Engineer: The target is nucleoside-triphosphatase AYK25_00355.

Target sequence: MDDIPKIGITGMPSVGKTQTLIKIIEKIEKSGYKLEGMITTPLIEKKKRMGFYVEDWQTKEKEVFARLDLDSKDKVGKYGVDLGALERLGVRAIEKAINDESVDIIVIDEIGKMEMLSEKFCEIVIEALDSDKPIMVTLHKKSRTPLLQDIRRRDDIRILEVTAVNRNLLPYKIEKIMAEKLPPLF

Starting minibinder sequence: MSEEELQEYFYLHLLILQEYLKENGLEGLGNKDLKKAYLVYAKGFFADATEPFDDSDDEATEEDEEEFAKQVKELRKMEKESLVLFKEFLKAR

Predicted structure:
């Protein structure tokens, strides 16, 4: 459908992009819609970010997929990346979101440098964006990979930047956008 | 921010306030009490929106911190403009 809402969310580090996304998801769920997909969250030890979890939003199952002390040939900056964990859990969650008829909205957090090391991830992202379901994705602001450029060039995605000015209003704005394009709840 | 964007920004504040009032059984306030409720709401909203998230990772550069501070300055401007629009909203009720 030409009017299926597809929203890209970008923002600078420290603005609270993931925390804002979670508020958006919770607002939408409170309205009765069902979401499914992949979320990334920080792994914090002794108040220091040591890595990242990948999480299936509905089951809350999570695995460490990136870590400072992870011995891996796949690396981004100072993080070793476990692409297996990303693919077993993250790609699986996105695939479920696409195919499960009970899921109203697909969510993917984040289309970022670590995640894009996985060809399977890049492929399922494109499949999700091309699906007939509303979708919210977060986009790494500073990366200029072919996938991110292609996403930004799509005619069917609206990209919104999270800023200090708007981050606490975005849950209401995005819920309004989604509600105008979703069928009524029954 | 354009005039249209400012109006949308302000109407989102009204939606949040309306939701709060409904949830607490405070519908039907007169202008004096509604203004008081808005001032309490706005103080909390704008104070919370100025807090950076703690990020000790090197993803946040000095340039990113400077840009966040610039956004906070714009937020303070929006706080003042939103109050003006709220007072005009009260006159039009």
């Amino acid at each position: 459908m030409d009017d299926i809402p597809k929203i890209g969310i970008t923002g600078m580090p420290s603005v609270g992009k993931t925390q804002t996304l979670i508020k958006i998801i919770e607002k939408i769920e409170k309205s009765g819609y069902k979401l499914e997909g992949m979320i990334t969250t920080p792994l914090i030890e002794k108040k220091k970010r040591m890595g990242f979890y990948v999480e299936d939003w509905q089951t809350k199952e999570k695995e460490v997929f990136a870590r400072l002390d992870l011995d891996s040939k796949d690396k981004v900056g100072k993080y070793g990346v476990d692409l297996g964990a990303l693919e077993r859990l993250g790609v699986r969650a996105i695939e479920k979101a696409i195919n499960d008829e009970s899921v109203d909205i697909i969510v993917i957090d984040e289309i970022g440098k670590m995640e894009m090391l996985s060809e399977k991830f890049c492929e399922i992202v494109i499949e999700a964006l091309d699906s007939d379901k509303p979708i919210m994705v977060t986009l790494h602001k500073k990366s200029r990979t072919p996938l991110l450029q292609d996403i930004r060039r799509r005619d069917d995605i609206r990209i919104l930047e999270v800023t200090a000015v708007n981050r606490n209003l975005l849950p209401y704005k995005i819920e309004k956008i989604m509600a105008e394009k979703l069928p009524p709840l029954f | 921010m354009s005039e249209e964007e400012l109006q949308e920004y302000f109407y989102l504040h009204l939606l949040i306030l309306q939701e709060y009032l409904k949830e607490n059984g405070l519908e039907g306030l007169g202008n004096k009490d509604l203004k008081k409720a808005y001032l309490v709401y706005a103080k909390g909203f704008f104070a919370d929106a100025t807090e950076p998230f703690d990020d000790s990772d090197d993803e946040a550069t000095e340039e990113d911190e400077e840009e966040f501070a610039k956004q906070v300055k714009e937020l303070r401007k929006m706080e003042k403009e939103s109050l003006v629009l709220f007072k005009e909203f009260l006159k039009a009720r």

All structures and binding effects discussed here are predictions, not measurements.

What does Gln71Glu do to the binder?

Analyst: Gln71, in the binder's third helix, rests against target Thr163 and hydrogen-bonds to the backbone of target Ala164. The mutant is predicted to bind worse, so the start remains the running best. Glutamate keeps both contacts but brings a negative charge near target Glu161, and repulsion is a likely cause. Binder Glu23 also loses its salt bridge to target Lys30.

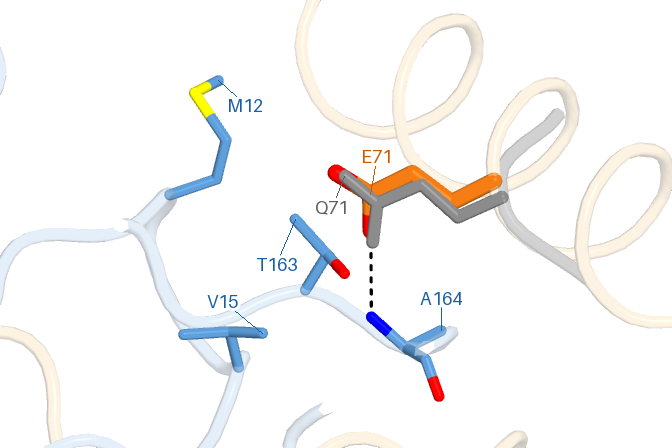
Gln71Glu, with the old side chain in gray, the new one in orange, and target Met12, Val15, Thr163 and Ala164 in blue. Here and below, any dashes link polar atoms that lie close in one sampled model; only those that persist from model to model count as bonds in the text.

Engineer: And Gln71Met, replacing that same glutamine beside target Thr163 and Ala164?

Analyst: This is also expected to be a weaker binder, and glutamine stays. Methionine touches both target residues but lacks the hydrogen bond to the Ala164 backbone. Together, these mutants suggest that the site suits an uncharged side chain able to hydrogen-bond.

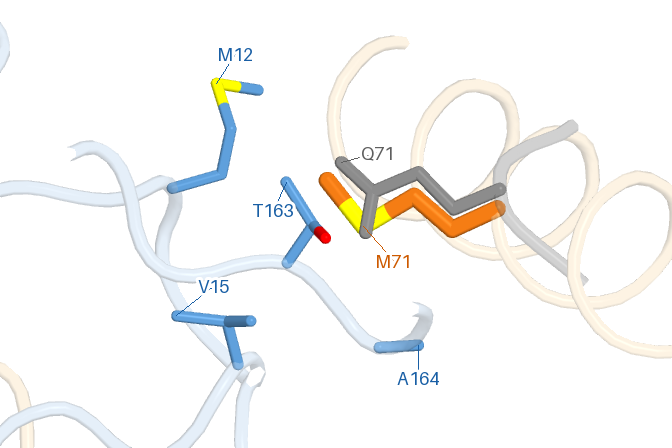
Gln71Met beside target Met12, Val15, Thr163 and Ala164.

Engineer: What about Ile16Trp with Leu75Phe?

Analyst: Ile16, in the first helix, lies against target Tyr172, while Leu75, in the third, meets target Val165. The pair is predicted to bind far worse and is dropped. No reliable bound arrangement emerges, so there are no new contacts to describe. The bulkier rings may not fit, though either mutation could be responsible.

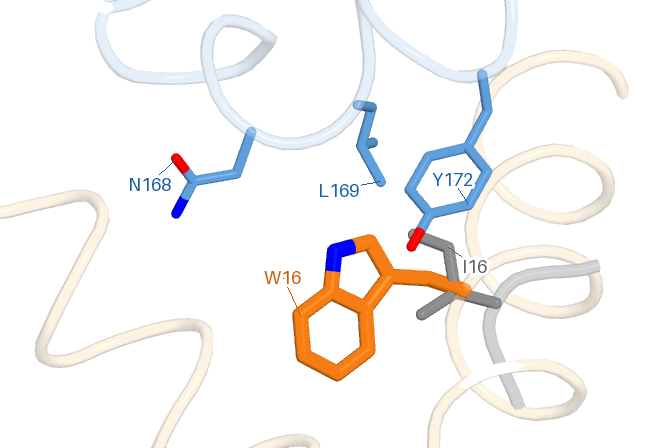
Ile16Trp with target Asn168, Leu169 and Tyr172.

Engineer: How does Asp57Ala fare?

Analyst: Asp57 sits in the binder's loop between the second and third helices, only grazing target Arg49. The mutant is predicted to bind about as well as the running best and is not kept. Alanine touches target Phe52, and binder Asp48, Asp54 and Asp55 gain polar contacts. Why those additions bring no benefit is unclear.

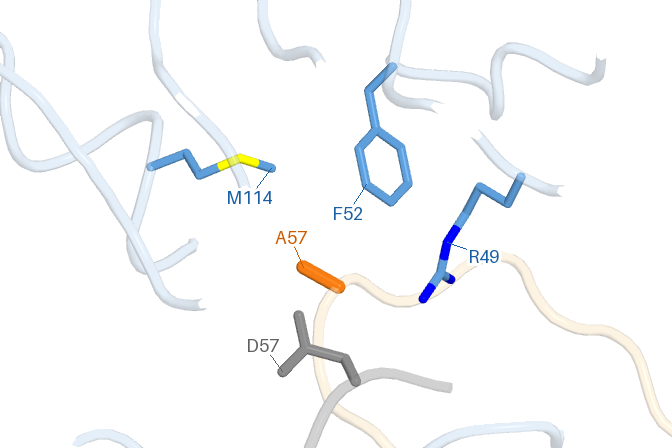
Asp57Ala near target Arg49, Phe52 and Met114, with the old binder overlaid on the new pose.

Engineer: What happens with Asp57Lys and Glu74Asp together?

Analyst: Asp57 again has just that marginal contact with target Arg49, and Glu74, in the third helix, leans on target Val165. This mutant is expected to be a stronger binder, and both mutations enter the running best. Lys57 forms salt bridges with target Glu110 and Glu115, hydrogen-bonds to target Thr40, and lies along target Phe52, Phe65 and Met114. Asp74 hardly reaches target Val165. Lysine probably drives the gain, since its hydrocarbon stem suits the nonpolar residues and its charged tip suits the acids, but neither mutation is tested alone.

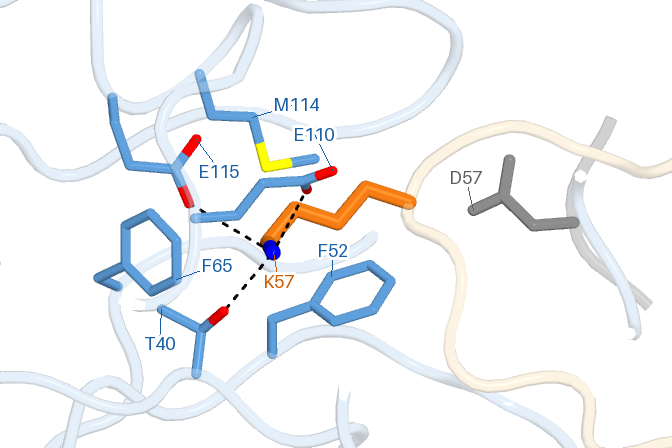
Asp57Lys among target Thr40, Phe52, Phe65, Glu110, Met114 and Glu115, with the old binder overlaid on the new pose.

Engineer: What about Leu15Tyr plus Leu21Val?

Analyst: Both are in the first helix, where Leu15 skims target Tyr172 and Leu21 has no consistent target contact. The result is expected to be a much weaker binder, so both leucines stay. Tyr15 settles against target Tyr172, but binder Glu19 loses its hydrogen bond to that residue. Val21 still has no lasting target partner. The added ring may disturb its neighbours, or valine, a poorer helix former, may unsettle the fold.

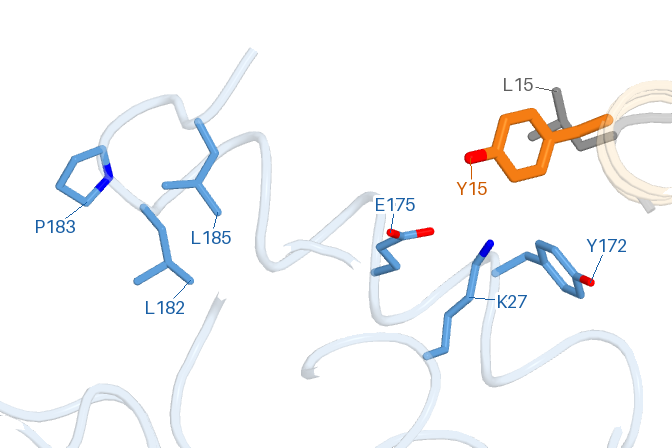
Leu15Tyr with nearby target residues, including Lys27, Tyr172 and Glu175.

Engineer: And Gln18Phe with Lys57Leu?

Analyst: Gln18, in the first helix, makes no persistent contact with the target, whereas Lys57 bridges to target Glu110 and Glu115. This combination is predicted to bind far worse and is discarded. Phe18 does not engage the target either. Leu57 finds nonpolar partners, including target Phe52, Val76, Tyr79 and Met114, but the salt bridges are gone. Hydrophobic contact seems unable to replace the charge, although Phe18 may share the blame.

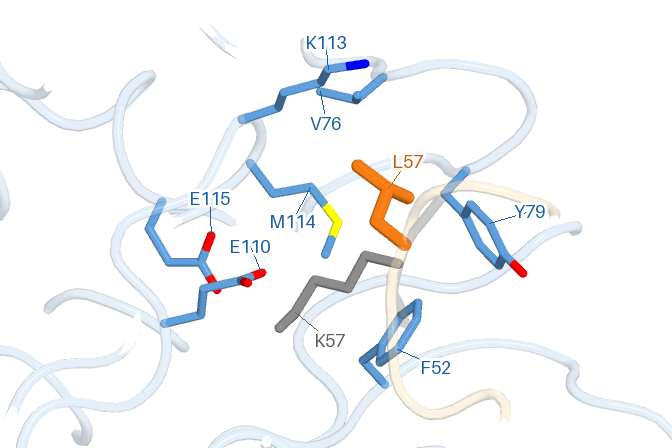
Lys57Leu among target Phe52, Val76, Tyr79, Glu110, Lys113, Met114 and Glu115.

Engineer: What does Thr50Ala do?

Analyst: Thr50, at the end of the second helix, brushes target Arg167. The mutant is predicted to bind better and becomes the running best. Alanine has the same faint contact, so the local picture does not explain the gain. Elsewhere, binder His13 meets target Leu169, binder Met78 meets target Val165, and the backbone of binder Asp58 hydrogen-bonds to target Arg49. Alanine favors helices more than threonine does, which may help seat the binder.

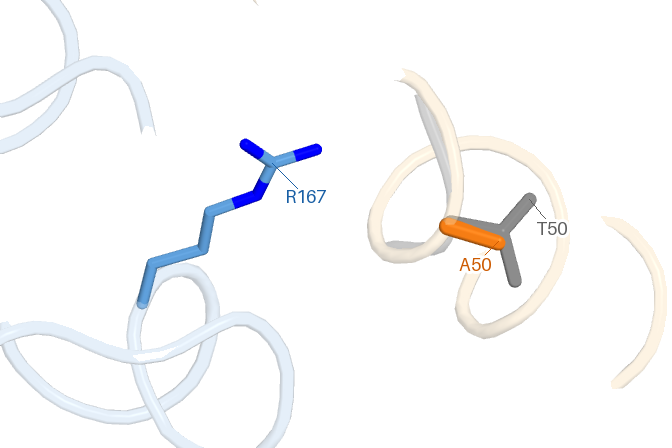
Thr50Ala beside target Arg167.

Engineer: How about Tyr9Leu and Tyr11Phe?

Analyst: In the first helix, Tyr9 covers target Val165, Asn166 and Leu169, while Tyr11 has no regular target partner. A weaker binder is expected, and both tyrosines are retained. Leu9 reaches only target Leu169, binder His13 loses its contact with that residue, and Phe11 remains uninvolved. The reduced coverage at position 9 is the likelier cause, though the mutations are not separated.

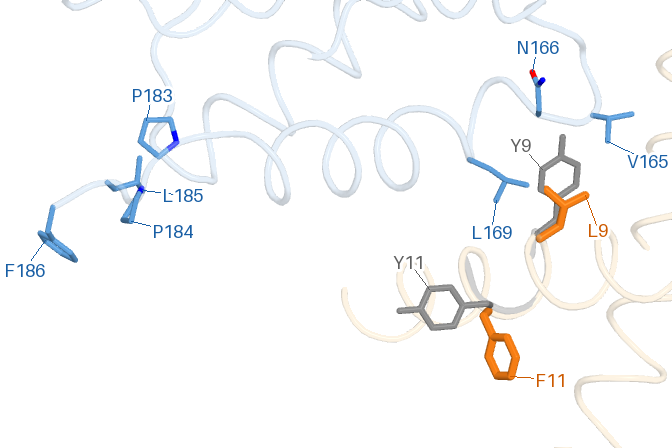
Tyr9Leu and Tyr11Phe with target Val165, Asn166, Leu169 and Pro183 through Phe186.

Engineer: What comes of Glu19Asp?

Analyst: Glu19, also in the first helix, forms a salt bridge with target Lys27 and both touches and hydrogen-bonds to target Tyr172. Predicted binding is essentially unchanged, so glutamate stays. The shorter aspartate keeps the tyrosine contacts but gives up the salt bridge, while binder Leu15 gains contact with the same tyrosine. That bridge may contribute little, or its loss may be offset.

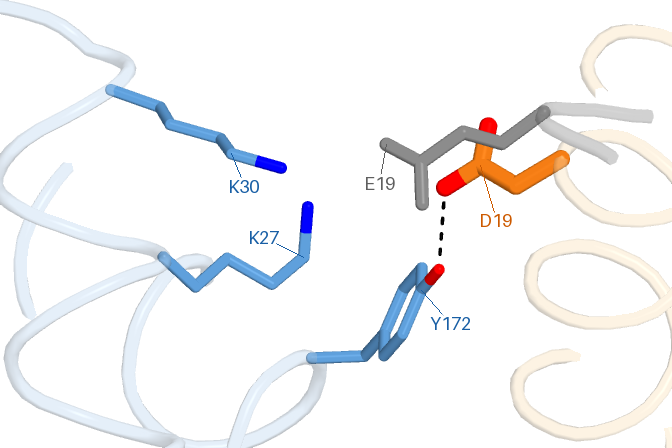
Glu19Asp near target Lys27, Lys30 and Tyr172.

Engineer: And Phe68Val?

Analyst: Phe68 extends from the third helix onto target Ser14, Val15 and Ala164. With valine the design is predicted to bind worse, and the mutation is left out. Val68 only skirts target Met12 and Pro13, and binder Phe53 loses its backbone hydrogen bond with target Gly16. Valine is probably too short to span the two target loops that the ring connects.

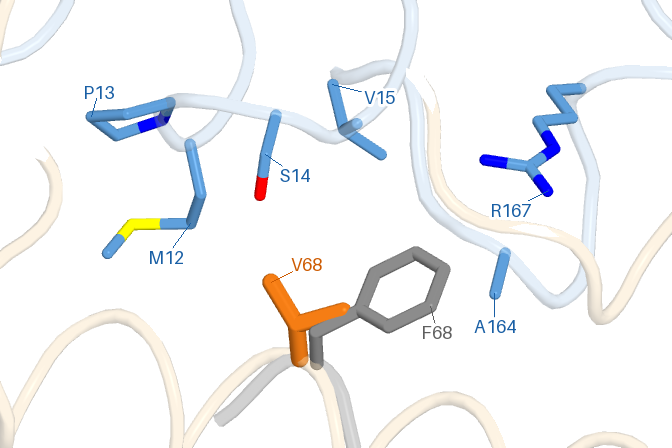
Phe68Val with target Met12 through Val15, Ala164 and Arg167.

Engineer: What about Phe45Ala combined with Asp64Glu?

Analyst: Phe45, in the second helix, sits against target Asn168 and Leu169. Asp64, in the third, touches target Pro13 and pairs with target Lys142. The mutant is expected to be a far weaker binder and is not carried forward. Ala45 scarcely reaches target Asn168, whereas Glu64 keeps the aspartate's contacts and adds target Met12. Binder Glu19 also loses its salt bridge and hydrogen bond. Removing the ring looks like the main cost, though the pairing leaves that unproven.

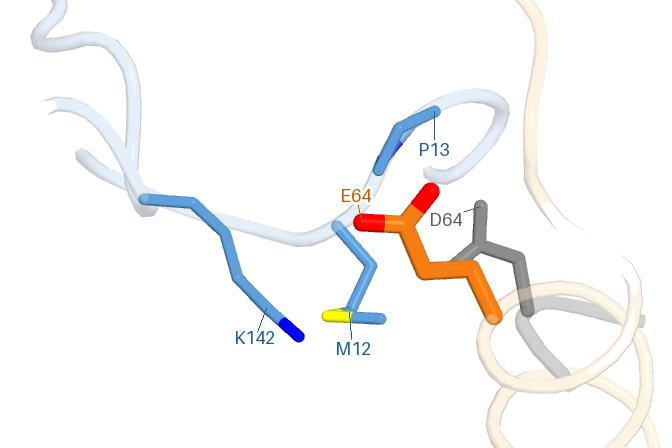
Asp64Glu beside target Met12, Pro13 and Lys142.

Engineer: How does Ser56Trp turn out?

Analyst: Ser56, in the binder's loop, touches target Pro13, and its backbone hydrogen-bonds to target Arg49. The tryptophan version is predicted to bind worse, so serine remains. Trp56 keeps those contacts and adds target Met12 and Ser14. However, binder Phe53 and Asp55 lose hydrogen bonds to the backbone of target Gly16 and Thr18, respectively. The large ring plausibly pushes the neighbouring stretch of loop out of position.

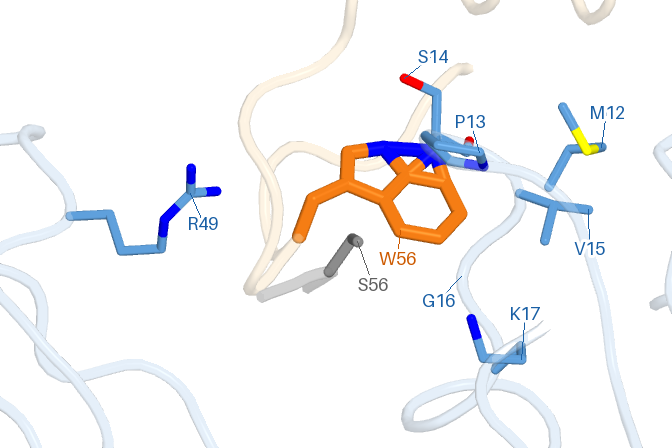
Ser56Trp with target Met12 through Lys17 and Arg49.

Engineer: What happens with Glu8Asp and Gln71Trp?

Analyst: Glu8, in the first helix, lies against target Lys173 and forms a salt bridge with it. Gln71 touches target Thr163 and hydrogen-bonds to the target's Ala164 backbone. This is expected to be a weaker binder, and neither mutation is kept. Asp8 loses hold of the target. Trp71 spreads across target Val15, Thr163, Ala164 and Val165, but without the hydrogen bond. Either lost polar interaction could matter, and the second would agree with Gln71Met.

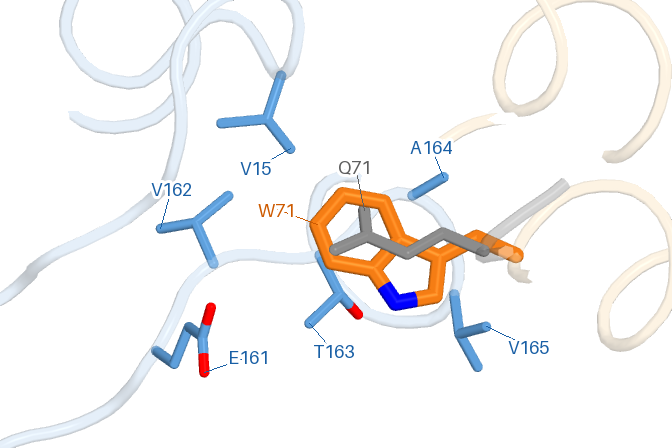
Gln71Trp with target Val15 and Glu161 through Val165.

Engineer: What does Glu59Asp do?

Analyst: Glu59, in the binder's loop, makes a salt bridge with target Lys78. The mutant is predicted to bind neither better nor worse, leaving the running best as it is. Asp59 pairs with both target Arg49 and Lys78. Salt bridges on a flexible loop compete with water, which may be why the extra one adds so little.

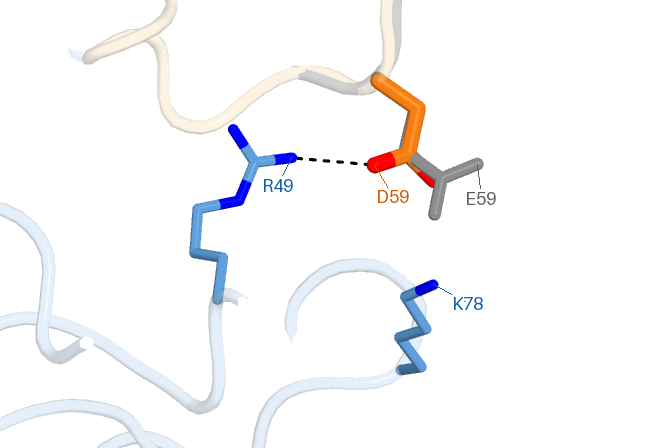
Glu59Asp near target Arg49 and Lys78.

Engineer: And Glu67Asp?

Analyst: Glu67, in the third helix, has only a glancing contact with target Met12. An equally strong binder is expected, more or less, and the mutation is not adopted. Aspartate makes the same slight contact, suggesting that this position is peripheral.

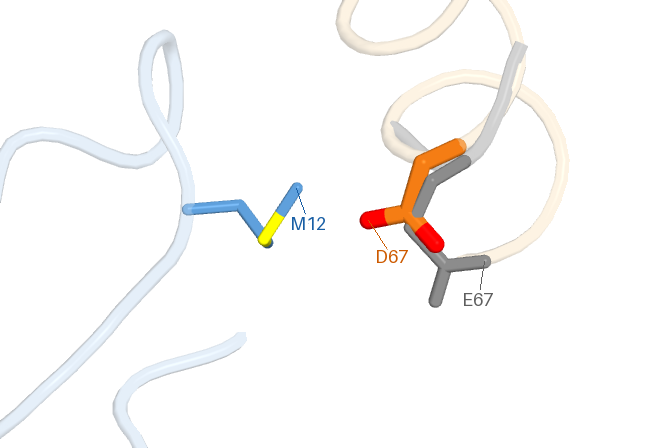
Glu67Asp beside target Met12.

Engineer: What about Glu59Gln?

Analyst: This replaces the loop glutamate that pairs with target Lys78. The mutant is predicted to bind about the same, so the running best stands. Gln59 loses the salt bridge and only grazes target Arg49. Since aspartate, glutamate and glutamine fare alike, the charge here appears dispensable.

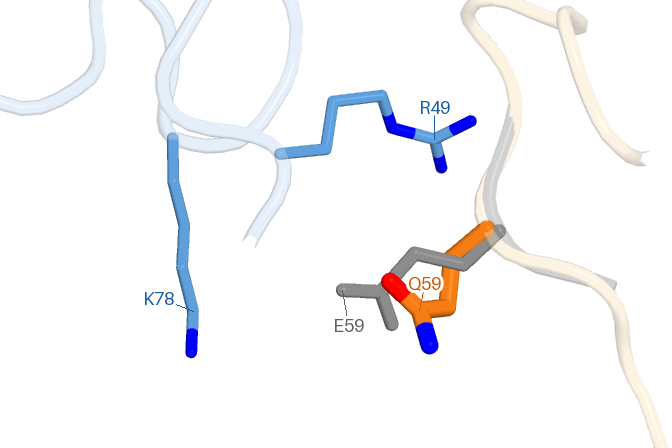
Glu59Gln near target Arg49 and Lys78.

Engineer: Which design is best overall?

Analyst: It is the one carrying Thr50Ala, Asp57Lys and Glu74Asp, which is predicted to bind far better than the start.

Final sequence: MSEEELQEYFYLHLLILQEYLKENGLEGLGNKDLKKAYLVYAKGFFADAAEPFDDSKDEATEEDEEEFAKQVKDLRKMEKESLVLFKEFLKAR

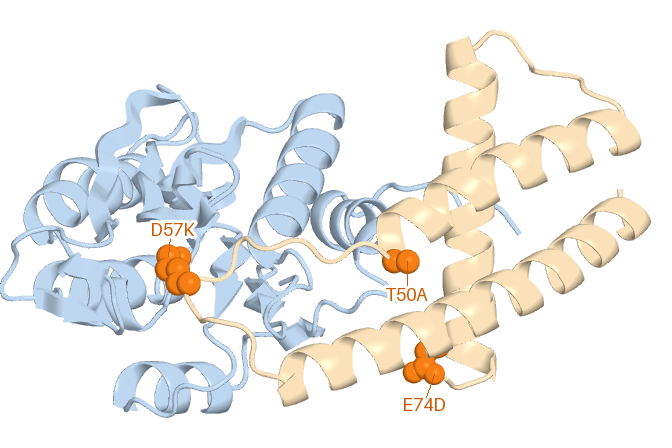
The whole final complex, with the target in pale blue, the binder in pale orange, and side chains that differ from the start as orange spheres.

Engineer: What does this target want from a binder?

Analyst: The predictions favor a long, positively charged side chain at binder position 57, able to lie along target Phe52, Phe65 and Met114 and reach target Glu110 and Glu115. Nearby, they favor alanine at 50 and a small residue at 56, with binder Phe53 and Asp55 hydrogen-bonded to the target backbone between Ser14 and Gln19.

On the helices, they favor aromatic rings at binder positions 9, 45 and 68, which together cover target Val15 and much of the stretch from Ala164 to Leu169. Aliphatic residues at binder 16 and 75 appear to suit target Tyr172 and Val165, and position 71 does best with neutral, hydrogen-bonding glutamine. Binder Glu8 may need its full length to reach target Lys173. Single mutations support the preferences at 50, 56, 68 and 71, while the others are inferred from pairs.

The predictions disfavor shrinking those rings, adding bulk at 56 or at 16 and 75 together, placing an acid near target Glu161, and trading the polar interactions at 57 or 71 for hydrophobic contact. Binder positions 19, 59 and 67 appear to tolerate conservative changes.